Engineer: One target phenylalanine stands out here: it sits on a strand, and four binder side chains rest against it in the starting model. The target is the transposase IS200-like domain-containing protein, and the binder is a 73-residue minibinder. What are we starting from?

Target sequence: MARYRKESHTVSDIKYHFVWITKYRYEVLKGSVAFRLRELLRQGCEANGIEILKGGIQKDHVHMLLSCPTNIAPSEIMQRLKGRTSKLLQEEFPELRKKYWGQHIWGRGYFCGTVGEVDQKMIEEYIANQGKEEGNDNFKIGEE

Starting binder sequence: QIEEGAIRVERLSADTARLYAGGYTFEARYDPDERNLKPTSEDLQASTFYDPDFNVLWISVEGRTFMSRFERQ

A model of the two together, with the target as the first chain:
Amino acid sequence: MARYRKESHTVSDIKYHFVWITKYRYEVLKGSVAFRLRELLRQGCEANGIEILKGGIQKDHVHMLLSCPTNIAPSEIMQRLKGRTSKLLQEEFPELRKKYWGQHIWGRGYFCGTVGEVDQKMIEEYIANQGKEEGNDNFKIGEE
Amino acid sequence: QIEEGAIRVERLSADTARLYAGGYTFEARYDPDERNLKPTSEDLQASTFYDPDFNVLWISVEGRTFMSRFERQ
């Protein structure tokens, strides 16, 4: 009888700490917008083979600790996640669309730092500590 | 690996600064709309994030990541 253990993935993964901000630093990532953003980020990551190790949505910026396939550049990851979320959030939240006049809700650019095994817990704790402020949303995909 | 306490900031003008991290030096411009520093050098692979809630600056340059917490003046 064979064991059904998935030993490892053949894909070499790289971990990034991504941070990006709302255009004008408006504090729009609250309540239902934040909950929906979390869902959209999970969907976008899943569609691209990206594992969310830790995420945090603050009122005006997003932290993501991601495990990504090495064949997708950081700039492309951000373009896909930021583009999709900006479009869909504005379609679903008219007040958000009005505030940005249908323009992108995200600022240009992003922070991206490569994360080694030693730093992962520290970054997860940094993200978690931001979640102590009321209204912040922390989430994790990646079980066990 | 994150290198803590290794960032120095030198103001050059009202909206520009020189950033020192490890042995790297590069310039950045403050974006008042996003309240963030943005690297202006194209010779280095660099990105930055200023977190005003903790007064922390994150710098990634040439594959190395630095973070410093600053005291408010």

Analyst: That residue is the target's Phe111, touched by the binder's Ser47, Phe49, Trp58 and Ser60. Phe49 also reaches the target's Val19, Ile21, His61 and His63. Elsewhere, the binder's Asp51 hydrogen-bonds to the target's Tyr126 and Gln130, and its Glu34 and Arg35 meet the target's Arg25. Every structure and every binding outcome we discuss comes from computer prediction, not from a laboratory measurement.

Engineer: The first mutant carries glutamate 4 to isoleucine, in the N-terminal loop, and aspartate 53 to glycine, in the loop between strands 5 and 6. Do they change anything?

Analyst: Together they are predicted to be neutral, so the working design stays as it is. Ile4 still rests against the target's Met122, as Glu4 does. Gly53 removes a negative charge near the target's Glu133 but makes no lasting contact itself. Probably neither position carries much of the interface.

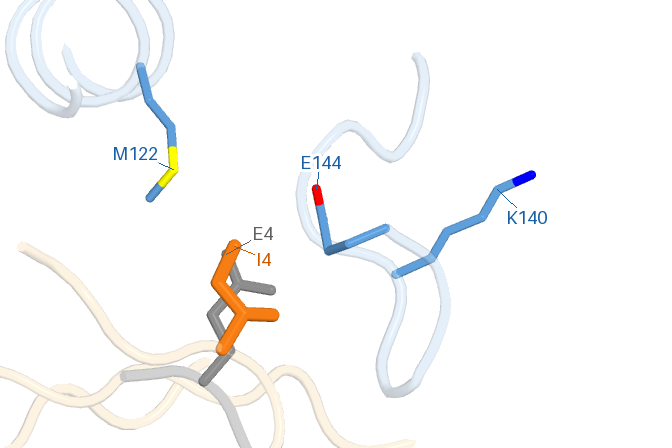
Close-up of glutamate 4 to isoleucine, with the old side chain in gray, the new one in orange and the target's Met122, Lys140 and Glu144 in blue. These views use one predicted model apiece and draw its polar contacts as dashes; the discussion ignores those that don't recur across predictions.

Engineer: Next come glutamine 1 to arginine, at the N-terminus, and phenylalanine 49 to asparagine, in the middle of strand 5. How does that mutant fare?

Analyst: It is predicted to bind worse, and neither mutation is kept. Asn49 holds on to the target's Val19 and Phe111 but loses Ile21, His61 and His63. Arg1 gives up a backbone hydrogen bond to the target's Asp119. A small polar side chain likely fills this largely nonpolar and aromatic patch poorly, though the pairing leaves the blame shared.

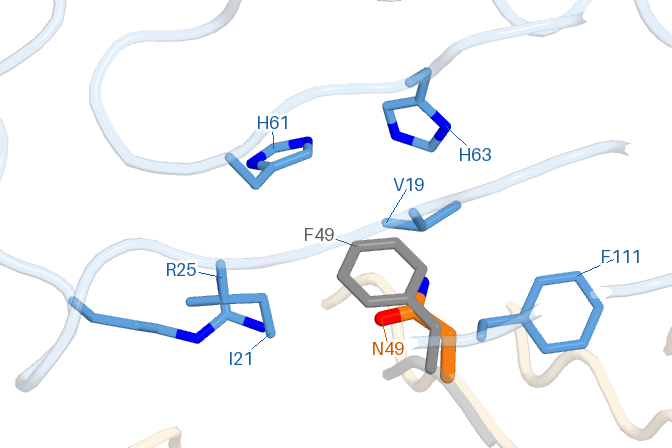
Close-up of phenylalanine 49 to asparagine beside the target's Val19, Ile21, His61, His63 and Phe111.

Engineer: What if position 49 stays nonpolar? This mutant has phenylalanine 49 to methionine, plus serine 60 to leucine on neighboring strand 6.

Analyst: Predicted affinity decreases sharply, so the working design is unchanged. Met49 touches the target's Val19, Tyr110 and Phe111 but no longer Ile21 or the two histidines. Leu60 still lies on Phe111 but loses Ser60's hydrogen bond to the backbone of the target's Cys112, and the binder's Ser47 loses its own bond there. One plausible reading is that a bulky nonpolar side chain suits position 60 badly; the two effects can't be separated.

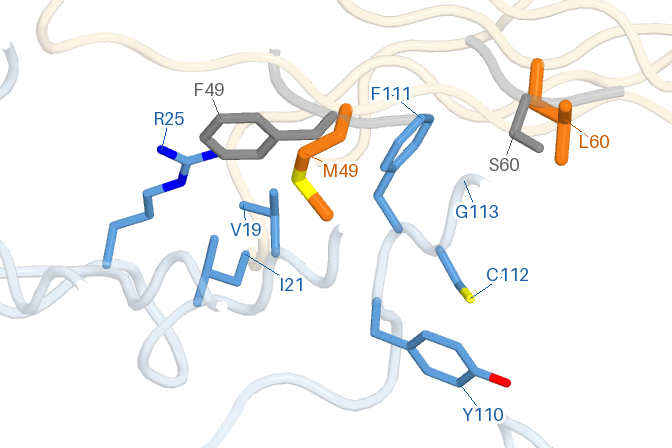
Close-up of phenylalanine 49 to methionine and serine 60 to leucine, with the target's Val19, Ile21, Tyr110, Phe111 and Cys112.

Engineer: Now arginine 35 to tryptophan, at strand 4, with phenylalanine 49 to leucine.

Analyst: That mutant is predicted to bind worse and is set aside. Leu49 keeps the target's Val19 and Phe111 only. Trp35 stays against the target's Arg25 but loses a backbone hydrogen bond to it and a salt bridge with the target's Asp60. Leucine is nonpolar but smaller and not aromatic, which may be why it covers less of the patch. Trp35 could also contribute.

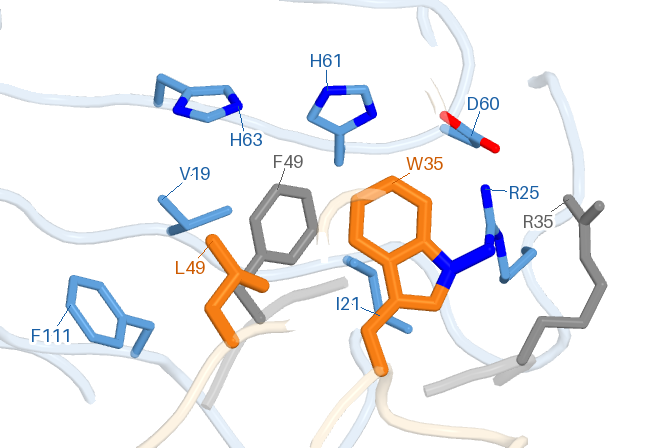
Close-up of phenylalanine 49 to leucine and arginine 35 to tryptophan, with the target's Val19, Ile21, Arg25, Asp60 and Phe111.

Engineer: Isoleucine 2 to alanine trims the N-terminal loop, and lysine 38 to arginine keeps the charge on strand 4. Does the trimming matter?

Analyst: The pair is predicted to be neutral, so nothing carries over. Ile2 lies against the target's Asp119, Met122 and Ile123, whereas Ala2 makes only light contact with Asp119. Arg38 now sits near the target's Arg108, a like charge. The contacts lost at position 2 suggest a cost, but the prediction shows none, and the contacts don't explain why.

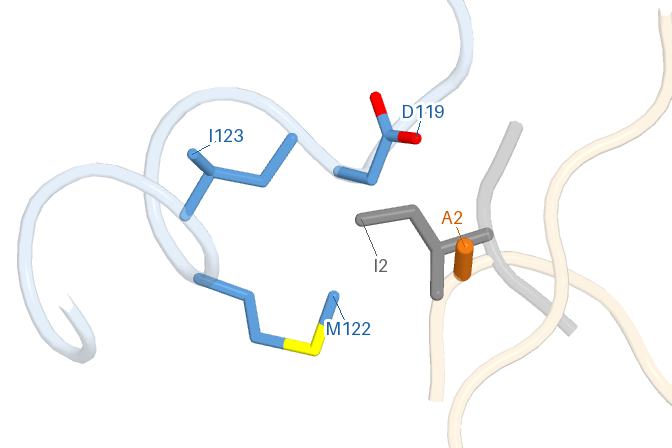
Close-up of isoleucine 2 to alanine beside the target's Asp119, Met122 and Ile123.

Engineer: Then aspartate 51 to tyrosine, on strand 5, and proline 52 to serine, just after it.

Analyst: Predicted affinity decreases, and the working design stands. Asp51 hydrogen-bonds to the target's Tyr126 and Gln130; Tyr51 loses both and only grazes Arg25. Ser52 also has a weaker hold on Arg25 than Pro52. The whole pose shifts, and Phe49 loses its contacts with the target's His63 and Phe111. Losing the compact, charged partner for Tyr126 and Gln130 may be part of the cause, but the shift blurs the picture.

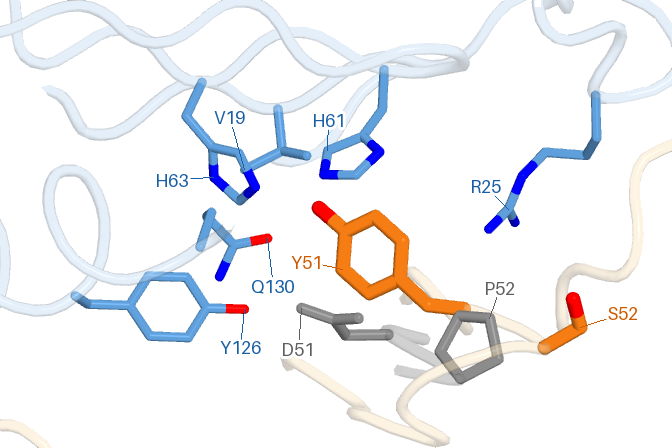
Close-up of aspartate 51 to tyrosine and proline 52 to serine, with the target's Arg25, Tyr126 and Gln130.

Engineer: Back to the loops: glutamate 4 to aspartate and aspartate 53 to serine.

Analyst: No real change: the mutant is predicted to be neutral, and neither mutation is adopted. The shorter Asp4 loses touch with the target's Met122, and Ser53 has no steady partner, although the like charge near Glu133 is gone. Again, both sites seem to contribute little.

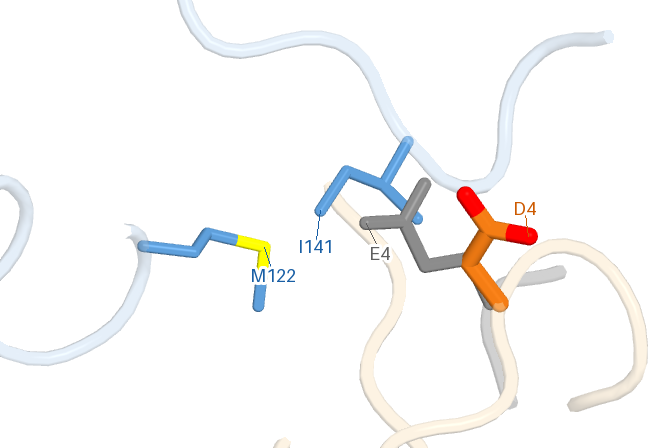
Close-up of glutamate 4 to aspartate beside the target's Met122 and Ile141.

Engineer: Could an aromatic help on strand 4? This mutant has asparagine 36 to tyrosine, with aspartate 53 to proline.

Analyst: It is predicted to be deleterious, so the working design remains. Tyr36 gains contact with the target's Ile21 and Gly109, where Asn36 has only light contact with Ile21 and Arg25. Yet the backbone hydrogen bonds from the binder's Glu34 and Arg35 to the target's Arg25 disappear, while Glu34 forms a salt bridge with Arg108. Perhaps the larger side chain disturbs its neighbors, but Pro53 could also be responsible.

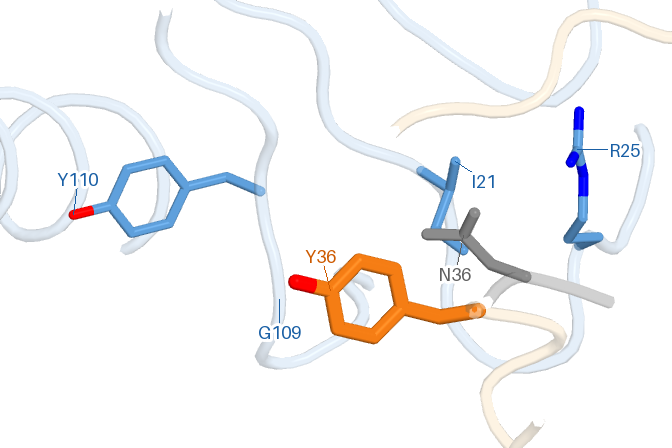
Close-up of asparagine 36 to tyrosine beside the target's Ile21, Arg25, Gly109 and Tyr110.

Engineer: Next, lysine 38 to glutamate reverses a charge on strand 4, and aspartate 51 to valine removes one on strand 5.

Analyst: This one is predicted to bind worse and isn't kept. Val51 only brushes the target's Tyr126 and Gln130 and can't replace Asp51's hydrogen bonds, a likely reason for the loss. Glu38 gives up Lys38's faint contact with the target's Arg108, so its share is unknown.

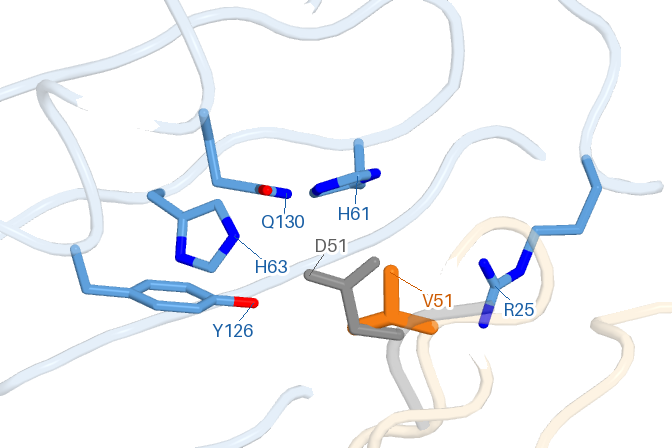
Close-up of aspartate 51 to valine beside the target's Tyr126 and Gln130.

Engineer: Position 38 again: lysine 38 to tyrosine, together with arginine 69 to glutamate on strand 7.

Analyst: Predicted affinity increases, and both mutations enter the working design. Tyr38 lightly touches the target's Ile21 and Arg108, replacing a positive charge near Arg108 with a neutral aromatic, which may ease repulsion. Nearby, the binder's Glu34 gains a salt bridge with the target's Lys23. Position 69 has no steady target contact before or after, but its effect isn't isolated.

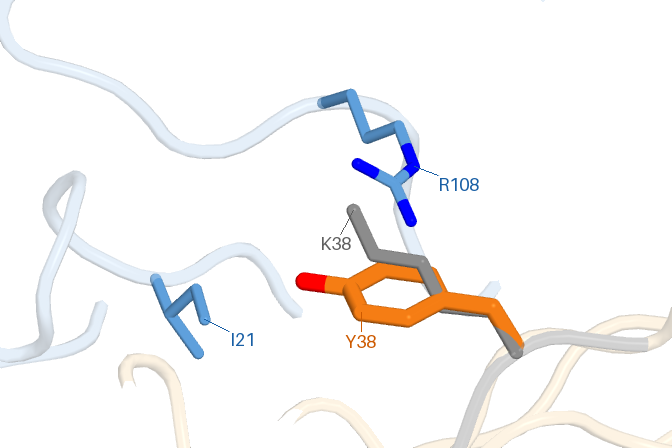
Close-up of lysine 38 to tyrosine beside the target's Ile21 and Arg108.

Engineer: On that new background, consider glutamate 4 to methionine and arginine 29 to lysine, on strand 3.

Analyst: Predicted to be neutral, so the working design doesn't move. Met4 rests on the target's Met122 just as Glu4 does, and position 29 has no steady contact with either side chain. With so little altered at the interface, a flat result is reasonable.

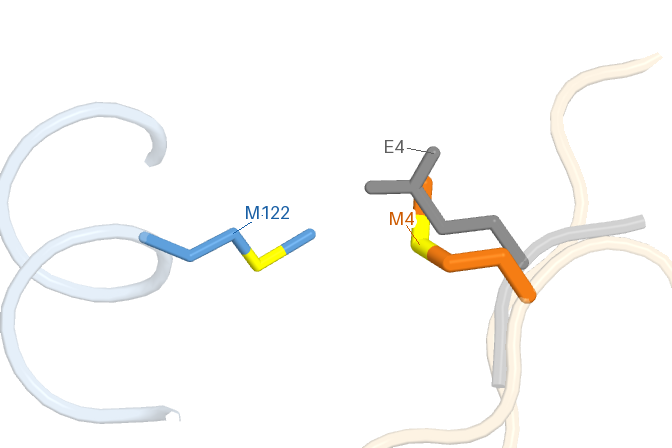
Close-up of glutamate 4 to methionine beside the target's Met122.

Engineer: Now aspartate 33 to serine, in the loop before strand 4, and phenylalanine 49 to serine.

Analyst: The mutant is predicted to bind far worse, and both mutations are dropped. The model settles on no reliable placement, so there are no new contacts to read. In the working design Phe49 covers the target's Val19, Ile21, His61 and Phe111, while Asp33 only grazes Tyr24 and Arg25. The loss of a large aromatic is the likelier culprit, though not a proven one.

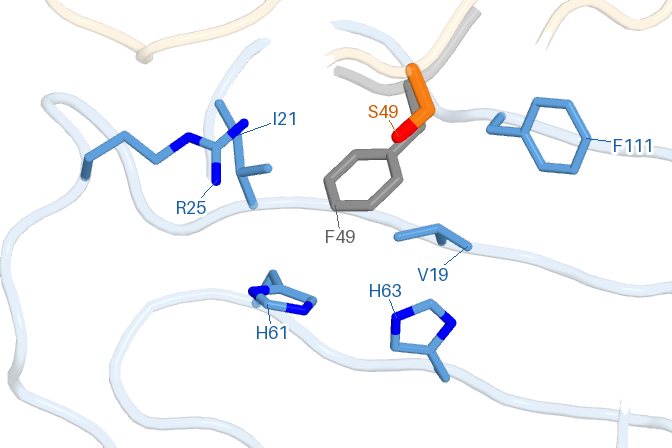
Close-up of phenylalanine 49 to serine, laid onto the earlier design's pose, with the target's Val19, Ile21, His61 and Phe111.

Engineer: What about a charge there? This mutant pairs glutamate 34 to leucine, in the loop before strand 4, with phenylalanine 49 to arginine.

Analyst: Predicted affinity decreases greatly, and the working design holds. Again no dependable pose emerges. Leu34 can't form Glu34's salt bridge with the target's Lys23, and Arg49 puts a positive charge where Phe49 meets a mostly nonpolar and aromatic patch. Either change could plausibly hurt.

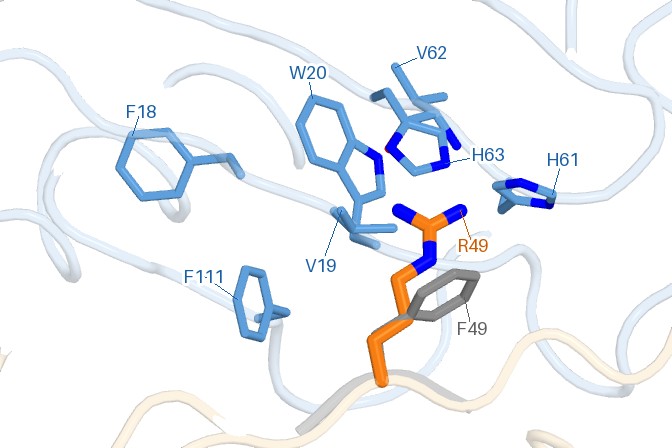
Close-up of phenylalanine 49 to arginine, laid onto the earlier design's pose, with the target's Val19, His61, His63 and Phe111.

Engineer: A gentler version, then: glutamate 34 to aspartate, with arginine 35 to methionine.

Analyst: That is predicted to be neutral and isn't carried forward. Asp34 keeps the salt bridge with the target's Lys23, the hydrogen bond to Tyr24's backbone and its own backbone bond to Arg25. Met35 loses the salt bridge with the target's Asp60 but rests on Arg25. Keeping the negative charge at position 34 probably preserves what matters there.

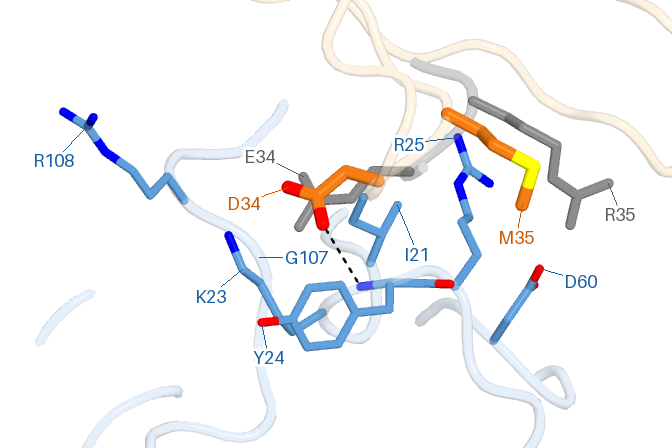
Close-up of glutamate 34 to aspartate and arginine 35 to methionine, with the target's Lys23, Tyr24, Arg25 and Asp60.

Engineer: Next, aspartate 33 to phenylalanine and serine 60 to isoleucine.

Analyst: It is predicted to be strongly deleterious, so neither stays. Phe33 touches the target's Tyr24 and Arg25 as lightly as Asp33 does. Ile60 actually spreads over the target's Phe111, Cys112 and Gly113, but the hydrogen bonds from positions 60 and 47 to Cys112's backbone vanish. More contact doesn't rescue the mutant; a nonpolar side chain at 60 may be a poor match, with Phe33's part unresolved.

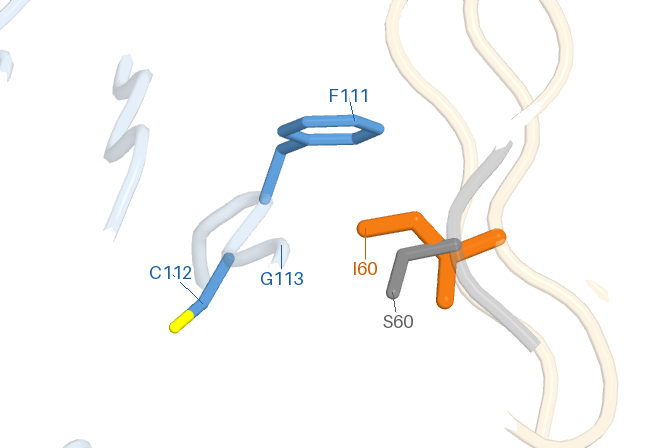
Close-up of serine 60 to isoleucine beside the target's Phe111, Cys112 and Gly113.

Engineer: Glutamate 34 to aspartate returns, this time with phenylalanine 49 to arginine.

Analyst: This mutant is predicted to bind much worse, and the working design is unchanged. The model again finds no trustworthy pose. Since Asp34 is tolerated beside Met35, Arg49 looks the more likely cause: its charge suits the patch around the target's Phe111 poorly.

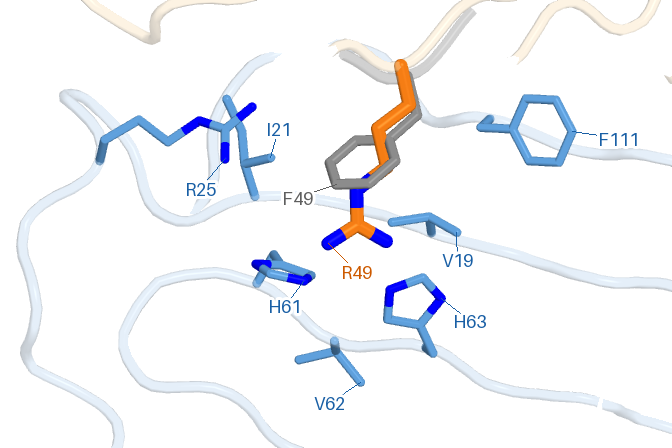
Close-up of phenylalanine 49 to arginine, laid onto the earlier design's pose, with the target's Val19, Ile21, His61 and Phe111.

Engineer: Then glutamine 1 to phenylalanine, at the N-terminus, with serine 60 to leucine.

Analyst: Predicted affinity falls steeply, and both are rejected. Phe1 loses its contact with the target's Val118 and the backbone hydrogen bond to Asp119. Leu60 covers the target's Phe111 and Gly113 without Ser60's bond to Cys112. The nonpolar side chain at 60 is again a suspect, but Phe1 may share the blame.

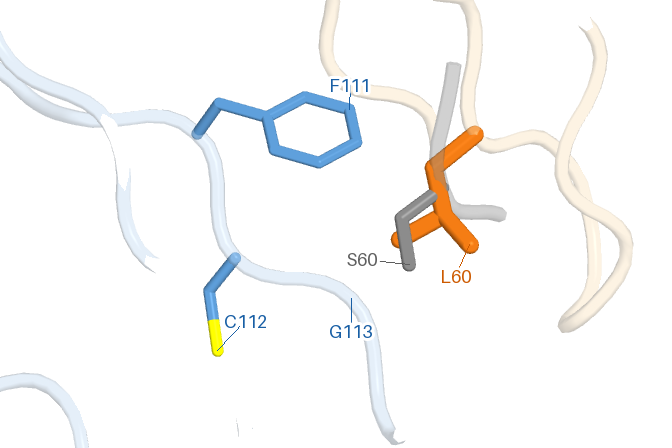
Close-up of serine 60 to leucine beside the target's Phe111, Cys112 and Gly113.

Engineer: And glutamate 34 to aspartate with serine 60 to asparagine?

Analyst: The mutant is predicted to be beneficial, and both mutations join the working design. Asp34 keeps its salt bridge with the target's Lys23 and its hydrogen bonds at Tyr24 and Arg25. Asn60 lies against the target's Phe111, Cys112 and Gly113. It lacks Ser60's listed hydrogen bond to Cys112, so that bond can't be essential; perhaps asparagine helps by adding reach while staying polar. The pair isn't separated, so the credit is shared.

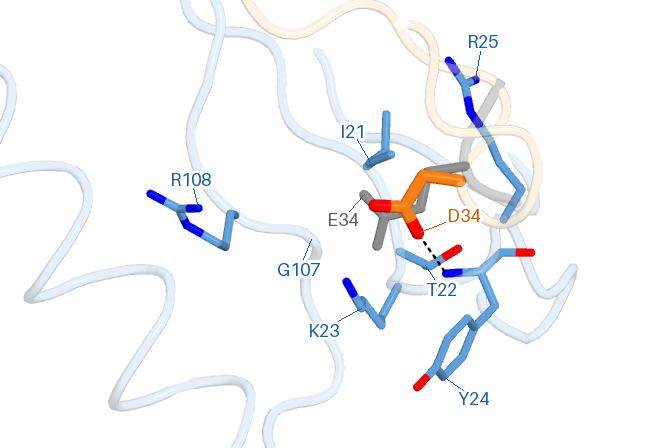
Close-up of glutamate 34 to aspartate beside the target's Ile21, Lys23, Tyr24 and Arg25.

Engineer: So which design comes out on top overall?

Analyst: The current working design does, and it is predicted to bind better than the start. It carries lysine 38 to tyrosine, arginine 69 to glutamate, glutamate 34 to aspartate and serine 60 to asparagine.

Final binder sequence: QIEEGAIRVERLSADTARLYAGGYTFEARYDPDDRNLYPTSEDLQASTFYDPDFNVLWINVEGRTFMSEFERQ

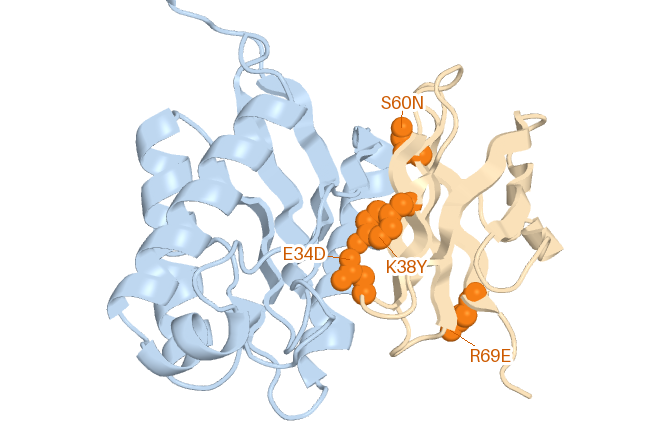
The whole modelled complex, with the target in pale blue, the binder in pale orange and the side chains that differ from the start as orange spheres.

Engineer: What does this target want from a binder?

Analyst: The predictions favor a large aromatic at binder position 49, set against the target's Val19, Ile21, His61 and Phe111. Asparagine, methionine, leucine, serine and arginine all accompany losses there, though always with a second mutation. At position 60 they favor a small or medium polar side chain: serine works, asparagine appears in the best design, and mutants with leucine or isoleucine fare far worse.

At position 51, aspartate is the safe choice for the target's Tyr126 and Gln130, since mutants with tyrosine or valine there are predicted to bind worse. Position 34 favors a negative charge facing the target's Lys23; aspartate and glutamate both serve, while leucine appears only in a failing pair. Tyrosine at 38 looks promising near the target's Arg108, but it is never tested apart from the change at 69.

Positions 4 and 29 look permissive, and so does 53, except that proline there occurs in a worse mutant. What to avoid, then, is polar, charged or undersized side chains at 49, nonpolar ones at 60, and anything at 51 that gives up its hydrogen bonds.